Client: My target is a LuxR C-terminal-related transcriptional regulator from Dyadobacter, possibly just one domain: MPDFTESEENASLSDSPVTELTFREWEVLLLISEDRGNKDIAVITSLKIESIRSMRNRIGDKLMLKGHNTLAQFARQHRRALRQLFQVLFLPRRCQ

My starting minibinder is: SLLRKRRKRRRVLRNFLIKDEQIERDYRAAGESPEAEAVAERKMEASAEDAKRALAEIEAEPDQ

Here is the predicted structure of the unmutated complex.
């Protein structure tokens, strides 16, 4: 069984399709990493639960994660790295 | 030139993730004290700002 050492898998995230996700998809991914259920995610994002399910499927397809709960496992495993990437990819620089 | 920008962006993000992992390892090796946490947060903030600056510079390059 592979060891879930975060350091090697986190470094490979730069080669992952995760950098191709939209801002909305990233918001959902981060909430999944915080163990939020679909109801909470729908409230936080102001989307319908059906939209959250559809987005989770799209995110999973983009990341080539097959199987039940693989997206949630991926998000939790990489929670720290995903938060740091989100900050770098979408939040503005301080020197404005 | 779009492939050049993609390669540059990928390198910036890879280097950022490597540094993030090193900062986390140093934090844990220091015993995860509040003082070590403050150091790690400071280093992570600086590293994130450096990465954001590098990405912005790449986006500003002429596409040729």
């Amino acid at each position: 069984m592979p060891d879930f050492t975060e350091s090697e898998e986190n470094a490979s995230l730069s080669d992952s399709p995760v950098t191709e996700l939209t801002f909305r998809e990233w918001e959902v991914l981060l909430l999944i990493s915080e163990d939020r259920g679909n109801k909470d995610i729908a409230v936080i994002t102001s989307l319908k639960i059906e939209s959250i399910r559809s987005m989770r499927n799209r995110i999973g397809d983009k990341l080539m994660l097959k199987g039940h709960n693989t997206l949630a496992q991926f998000a939790r495993q990489h929670r720290r790295a995903l938060r740091q990437l989100f900050q770098v990819l979408f939040l503005p620089r301080r020197c404005q | 030139s779009l492939l050049r920008k993609r390669r540059k962006r990928r390198r910036v993000l890879r280097n950022f993730l490597i540094k993030d992992e090193q900062i986390e390892r140093d934090y844990r090796a220091a015993g995860e004290s509040p003082e070590a946490e403050a150091v790690a947060e400071r280093k992570m903030e600086a590293s994130a700002e450096d990465a954001k600056r590098a990405l912005a510079e790449i986006e500003a390059e002429p596409d040729q």

How does it sit?

Consultant: Every structure and binding outcome here is a computer prediction, not a measurement. The binder's first helix lays L13, F16 and L17 against a hydrophobic patch comprising target L85, V88 and L89, while binder D20 and E24 form salt bridges with target R80. Its second helix runs past target Q84 and V88 to R93 and R94. This design is the initial incumbent, the best so far, against which a mutant is judged.

Client: Binder E24 pairs with target R80, and binder E49 lies against target R94, hydrogen-bonding to its backbone. Is E24T with E49F expected to increase affinity?

Consultant: No, a large decrease is expected. The mutant has no reliable docked position. Removing acids that face arginines may explain this, but their effects can't be separated.

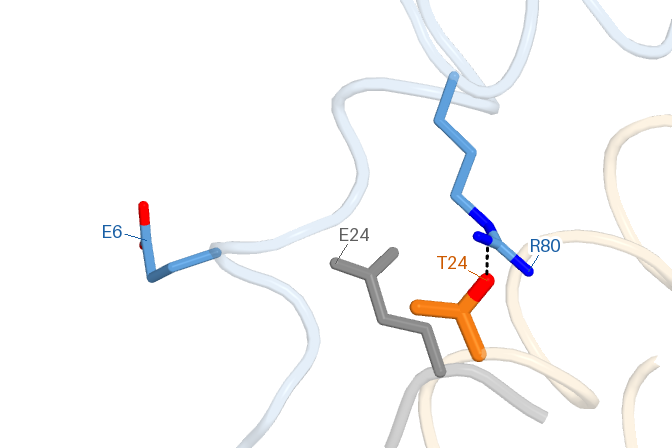
E24T near target E6 and R80, with the old side chain gray, the new one orange and target residues blue. The close-ups each come from a single predicted structure, whose polar contacts are dashed; the text counts only contacts that most of the models share.

Client: Would you expect E49T alone, changing that partner of target R94, to loosen the hold?

Consultant: Yes, the predicted hold is far looser, with no dependable placement. Threonine is short and neutral, and probably can't replace glutamate's reach and charge.

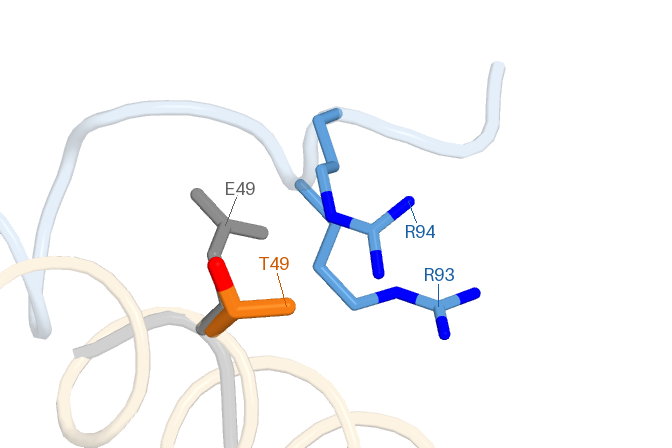
E49T, overlaid on the earlier pose, with target R93 and R94.

Client: Binder R14 grazes target A11 and S14. Would R14Q help or hurt, combined with E49H at the target R94 contact?

Consultant: Hurt, badly, in the prediction, and no convincing complex forms. Losing E49 is the common thread so far, though R14Q may contribute.

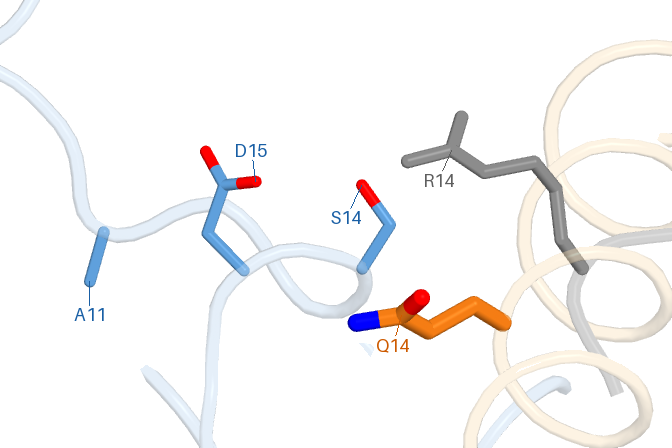
R14Q with target A11, S14 and D15.

Client: Binder A48 just brushes target V88. Is A48L expected to raise affinity?

Consultant: No, a steep fall is expected, and the docking becomes uncertain. Leucine may be too bulky to let the helix settle.

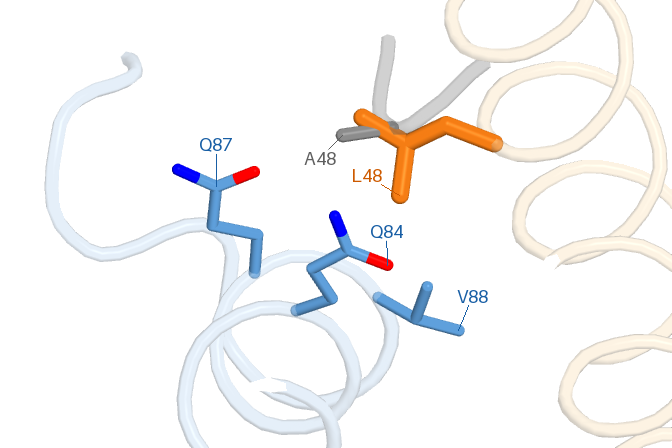
A48L with target Q84, Q87 and V88.

Client: Binder F16 rests on target Q84, L85 and V88, and binder D20 pairs with target R80. Would F16K with D20V loosen the hold?

Consultant: Yes, greatly, by prediction, leaving no trustworthy pose. Lysine's charge should suit that greasy patch poorly, but a salt bridge is removed too.

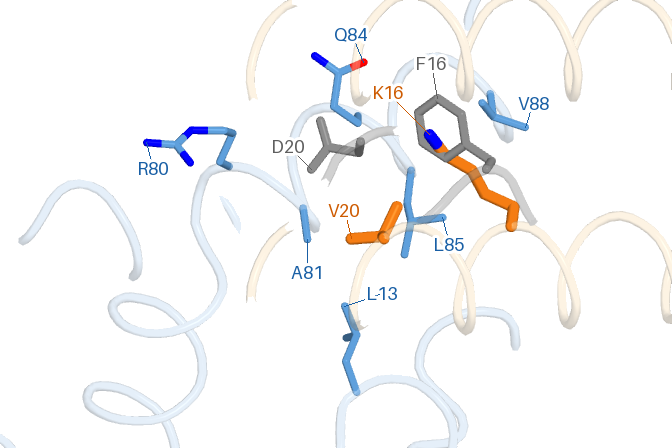
F16K and D20V with target R80, A81, Q84, L85 and V88.

Client: Binder E21 only skims target N10 and A11. Would E21A help or hurt?

Consultant: It is predicted to hurt severely, with no clear binding position. Such light contacts don't explain so large a loss.

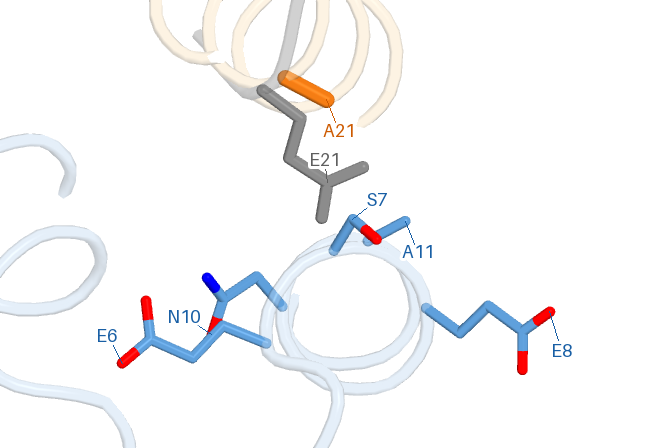
E21A, overlaid on the earlier pose, with target E8, N10 and A11.

Client: Binder I18 grazes target A11, and binder R53 sits near the like-charged target R93. Is I18F with R53Y expected to increase affinity?

Consultant: No, a decrease is expected. Binder F18 leans on target S14, while binder Y53 finds no lasting partner. Added packing and less repulsion sound favorable, so the reason is unclear.

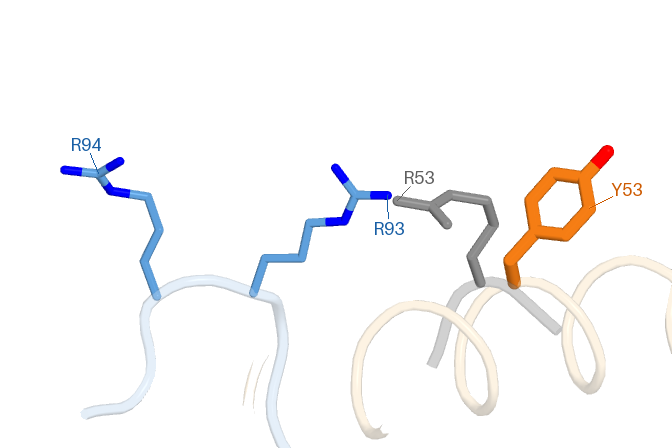
R53Y with target R93 and R94.

Client: Binder R10 lightly touches target S14 and D15. Would you expect R10A to loosen the hold?

Consultant: Yes, it loosens in the model. The alanine makes no stable contact, and the binder shifts. Its D20 gains target H78 and its F16 gains target A81, but F16 leaves target Q84 and V88, and binder L13 leaves target L89. That lost packing is the likely cost.

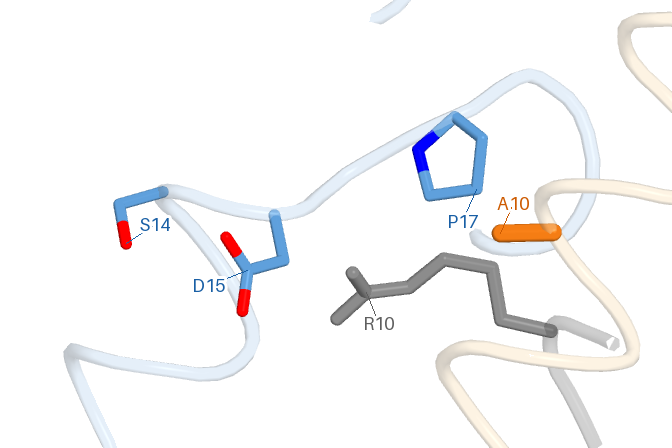
R10A with target S14, D15 and P17.

Client: Would R10S with D20V help or hurt? They replace that light touch on target S14 and D15 and a salt bridge to target R80.

Consultant: Help, the prediction says, so this mutant becomes the incumbent. Binder S10 has no regular partner, while binder V20 sits on target A81, a good nonpolar match. The pose shifts: binder E24 loses its salt bridge to target R80, and binder E21 hydrogen-bonds to target S12, S14 and the L13 backbone. This new seating probably explains the gain, though neither mutation can be credited alone.

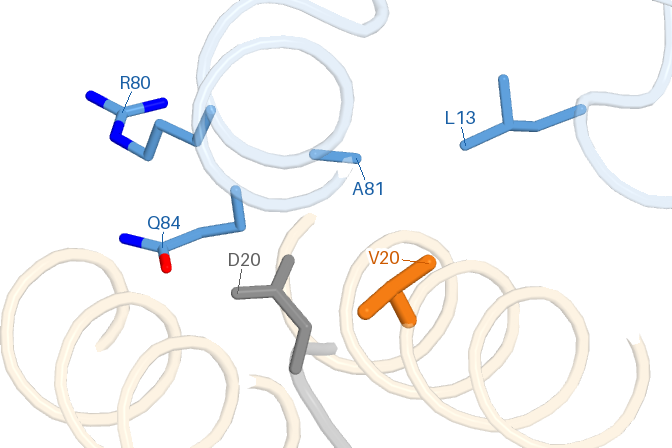
D20V with target L13, R80, A81 and Q84.

Client: With R10S and D20V carried forward, binder A48 rests on target Q84, and binder L55 brushes target V88. Is A48T with L55S expected to raise affinity?

Consultant: No, a large drop is expected. Binder T48 hydrogen-bonds to target Q84, binder S55 loses touch, and at target R80 a salt bridge from binder E41 replaces packing by binder E37. Crowding at position 48 or the lost leucine may outweigh the new bonds.

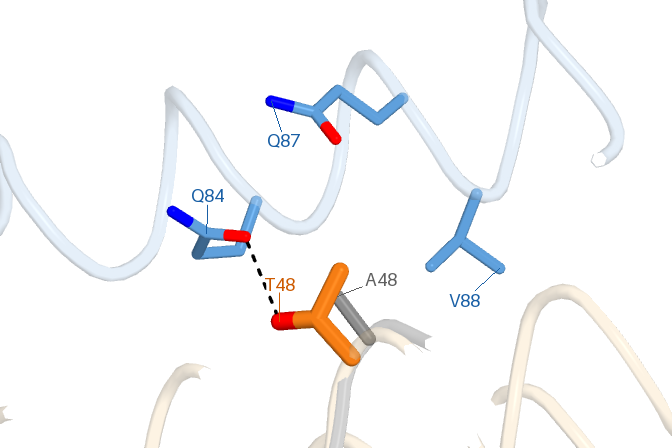
A48T with target Q84, Q87 and V88.

Client: Binder Y27 skims target R80, and binder E45 skims target Q84. Would Y27Q with E45R loosen the hold?

Consultant: No, the predicted hold is about the same, and the incumbent stays. Both replacements keep those faint contacts, although binder E37 stops packing against target R80. These positions seem peripheral.

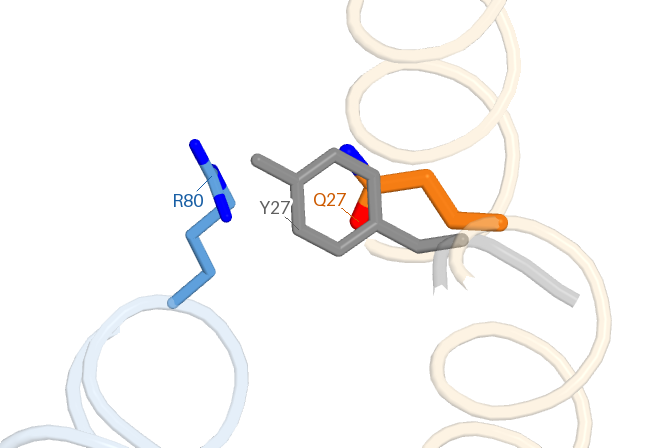
Y27Q with target R80.

Client: Binder K52 lies across target Q87 and V88. Would K52Q help or hurt?

Consultant: Hurt, as modelled. The glutamine hydrogen-bonds to the backbone of target Q87 and L91 and lies against target V88 and R93. Lysine's longer hydrocarbon stem may cover this surface better, but the contacts give no clear answer.

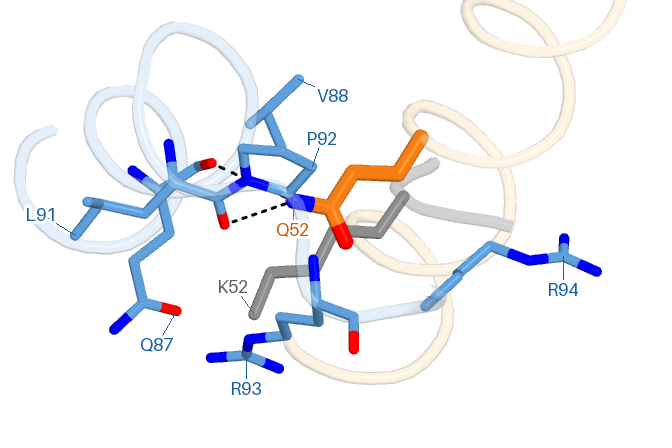
K52Q with target Q87, V88, L91 and R93.

Client: Binder E24 now hydrogen-bonds to target H78, and binder A56 has no consistent contact. Is E24L with A56V expected to increase affinity?

Consultant: No, a decrease is expected. Binder L24 moves against target R80, and binder V56 grazes target R93. The second helix gains backbone hydrogen bonds to target P92 and R94, but binder E37 and M44 leave target R80, and binder E21 loses a bond to target S14. Leucine can't hydrogen-bond to the histidine, which plausibly contributes.

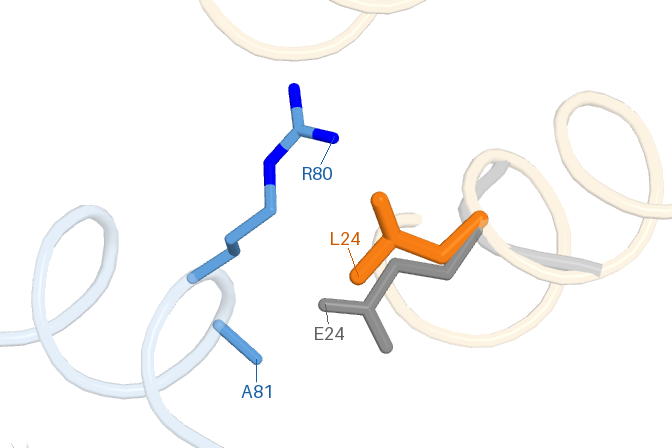
E24L, with the old binder overlaid on the new pose, beside target R80 and A81.

Client: Binder F16 covers target Q84, L85 and V88, and binder E24 bonds to target H78. Would you expect F16M with E24D to loosen the hold?

Consultant: Yes, looser binding is predicted. Methionine keeps the same partners, but aspartate merely brushes target Q77. The shorter acid apparently can't reach the histidine, and losing the ring may matter too.

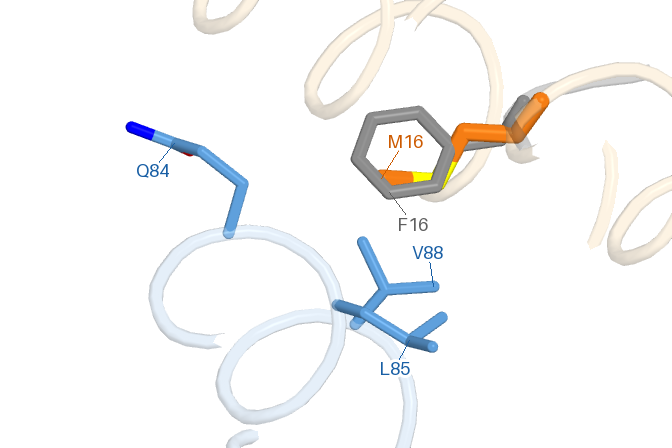
F16M with target Q84, L85 and V88.

Client: Binder N15 has no stable partner, and binder A48 rests on target Q84. Would N15D with A48E help or hurt?

Consultant: Hurt considerably, by prediction. Binder D15 stays unengaged, binder E48 meets target V88, and binder M44 picks up target Q84. Meanwhile, binder E24 and E37 lose their grip on target H78 and R80 respectively. Again, a larger residue at 48 may unseat the helix, though N15D isn't ruled out.

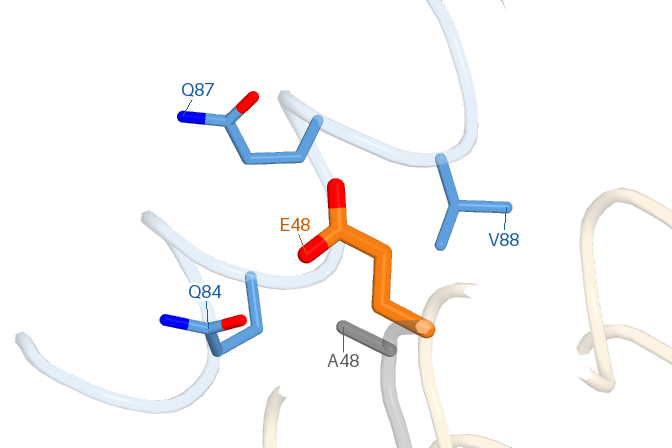
A48E with target Q84, Q87 and V88.

Client: Binder F16 sits on target Q84, L85 and V88, while binder D63 is in a loop with no lasting contact. Is F16H with D63N expected to raise affinity?

Consultant: No, it is expected to fall. Binder H16 only skims target L85 and V88, and binder N63 remains unengaged. The smaller, more polar ring is the likelier cause.

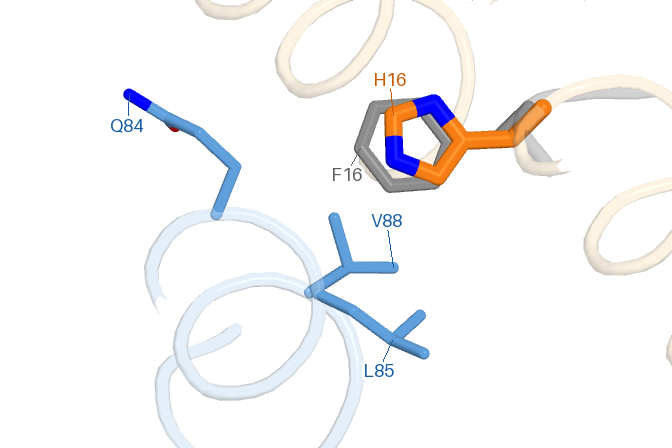
F16H with target Q84, L85 and V88.

Client: Binder I23 has no consistent contact with the target. Would I23Y loosen the hold?

Consultant: No, the predicted hold tightens, making this the incumbent. Tyrosine has no consistent target contact either, so the interface doesn't explain the gain. It might steady the binder's own fold.

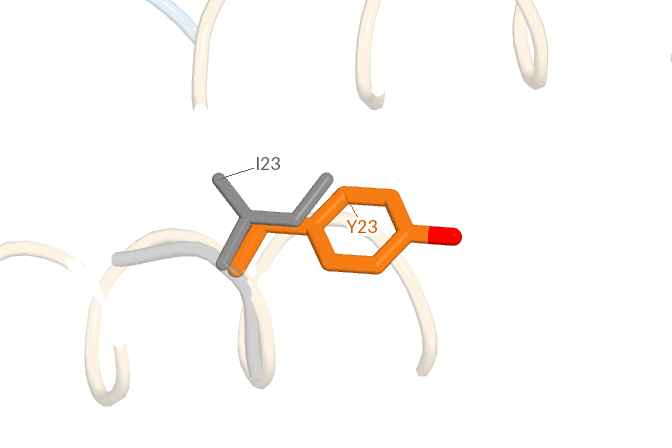
I23Y, with no target residue close enough to be drawn.

Client: With I23Y kept, binder M44 lies on target R80 and A81. Would M44L help or hurt?

Consultant: Hurt, and the computed loss is large. Leucine keeps both partners and adds target Q84, but binder F16 loses Q84, and binder E21 parts from target L13. The branched side chain may disturb a fit that flexible methionine allows.

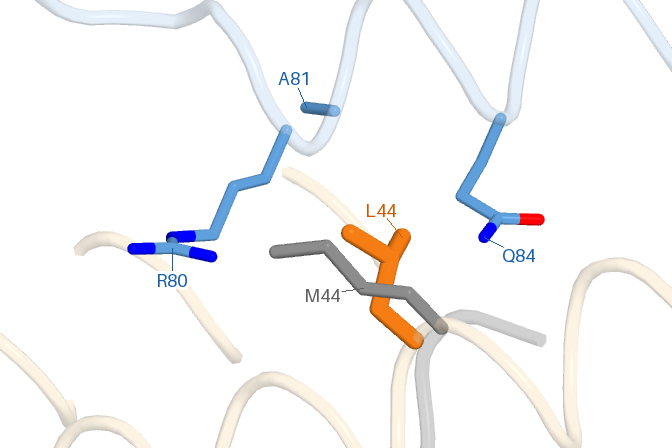
M44L with target R80, A81 and Q84.

Client: Which design is best overall?

Consultant: The one carrying R10S, D20V and I23Y, with a confidently modelled interface and far better predicted binding than the start: SLLRKRRKRSRVLRNFLIKVEQYERDYRAAGESPEAEAVAERKMEASAEDAKRALAEIEAEPDQ

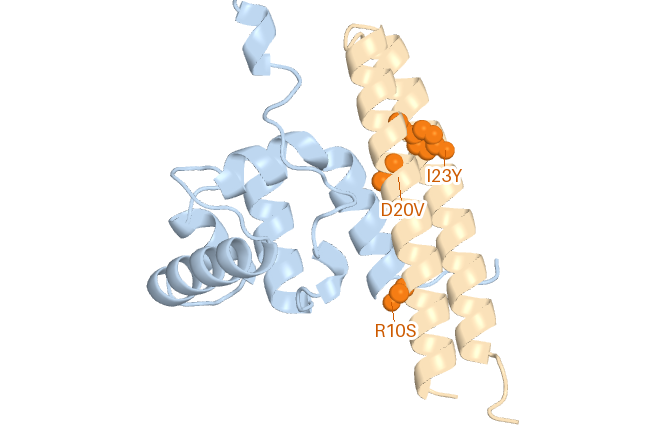
The final complex, with the target pale blue, the binder pale orange and side chains that differ from the start as orange spheres.

Client: So what does this target want from a binder?

Consultant: The predictions favor a hydrophobic center, with binder L13, F16, L17 and A51 covering target L85, V88 and L89, and binder V20 and a flexible M44 over target A81. Around it they favor glutamates: binder E21 for the target's S12 to S14 loop, E24 for target H78, E37 for target R80 and E49 for target R93. They also prefer a small alanine at binder 48, lysine at 52 and tyrosine at 23, with serine at 10 supported only alongside V20.

They argue against enlarging binder 48, putting leucine at 44 or replacing E21 or E49. Polar residues at 16 and changes to E24 also fare poorly, though that evidence comes from paired mutations. Extra contacts alone are a poor guide, since several mutants gain them while losing predicted affinity.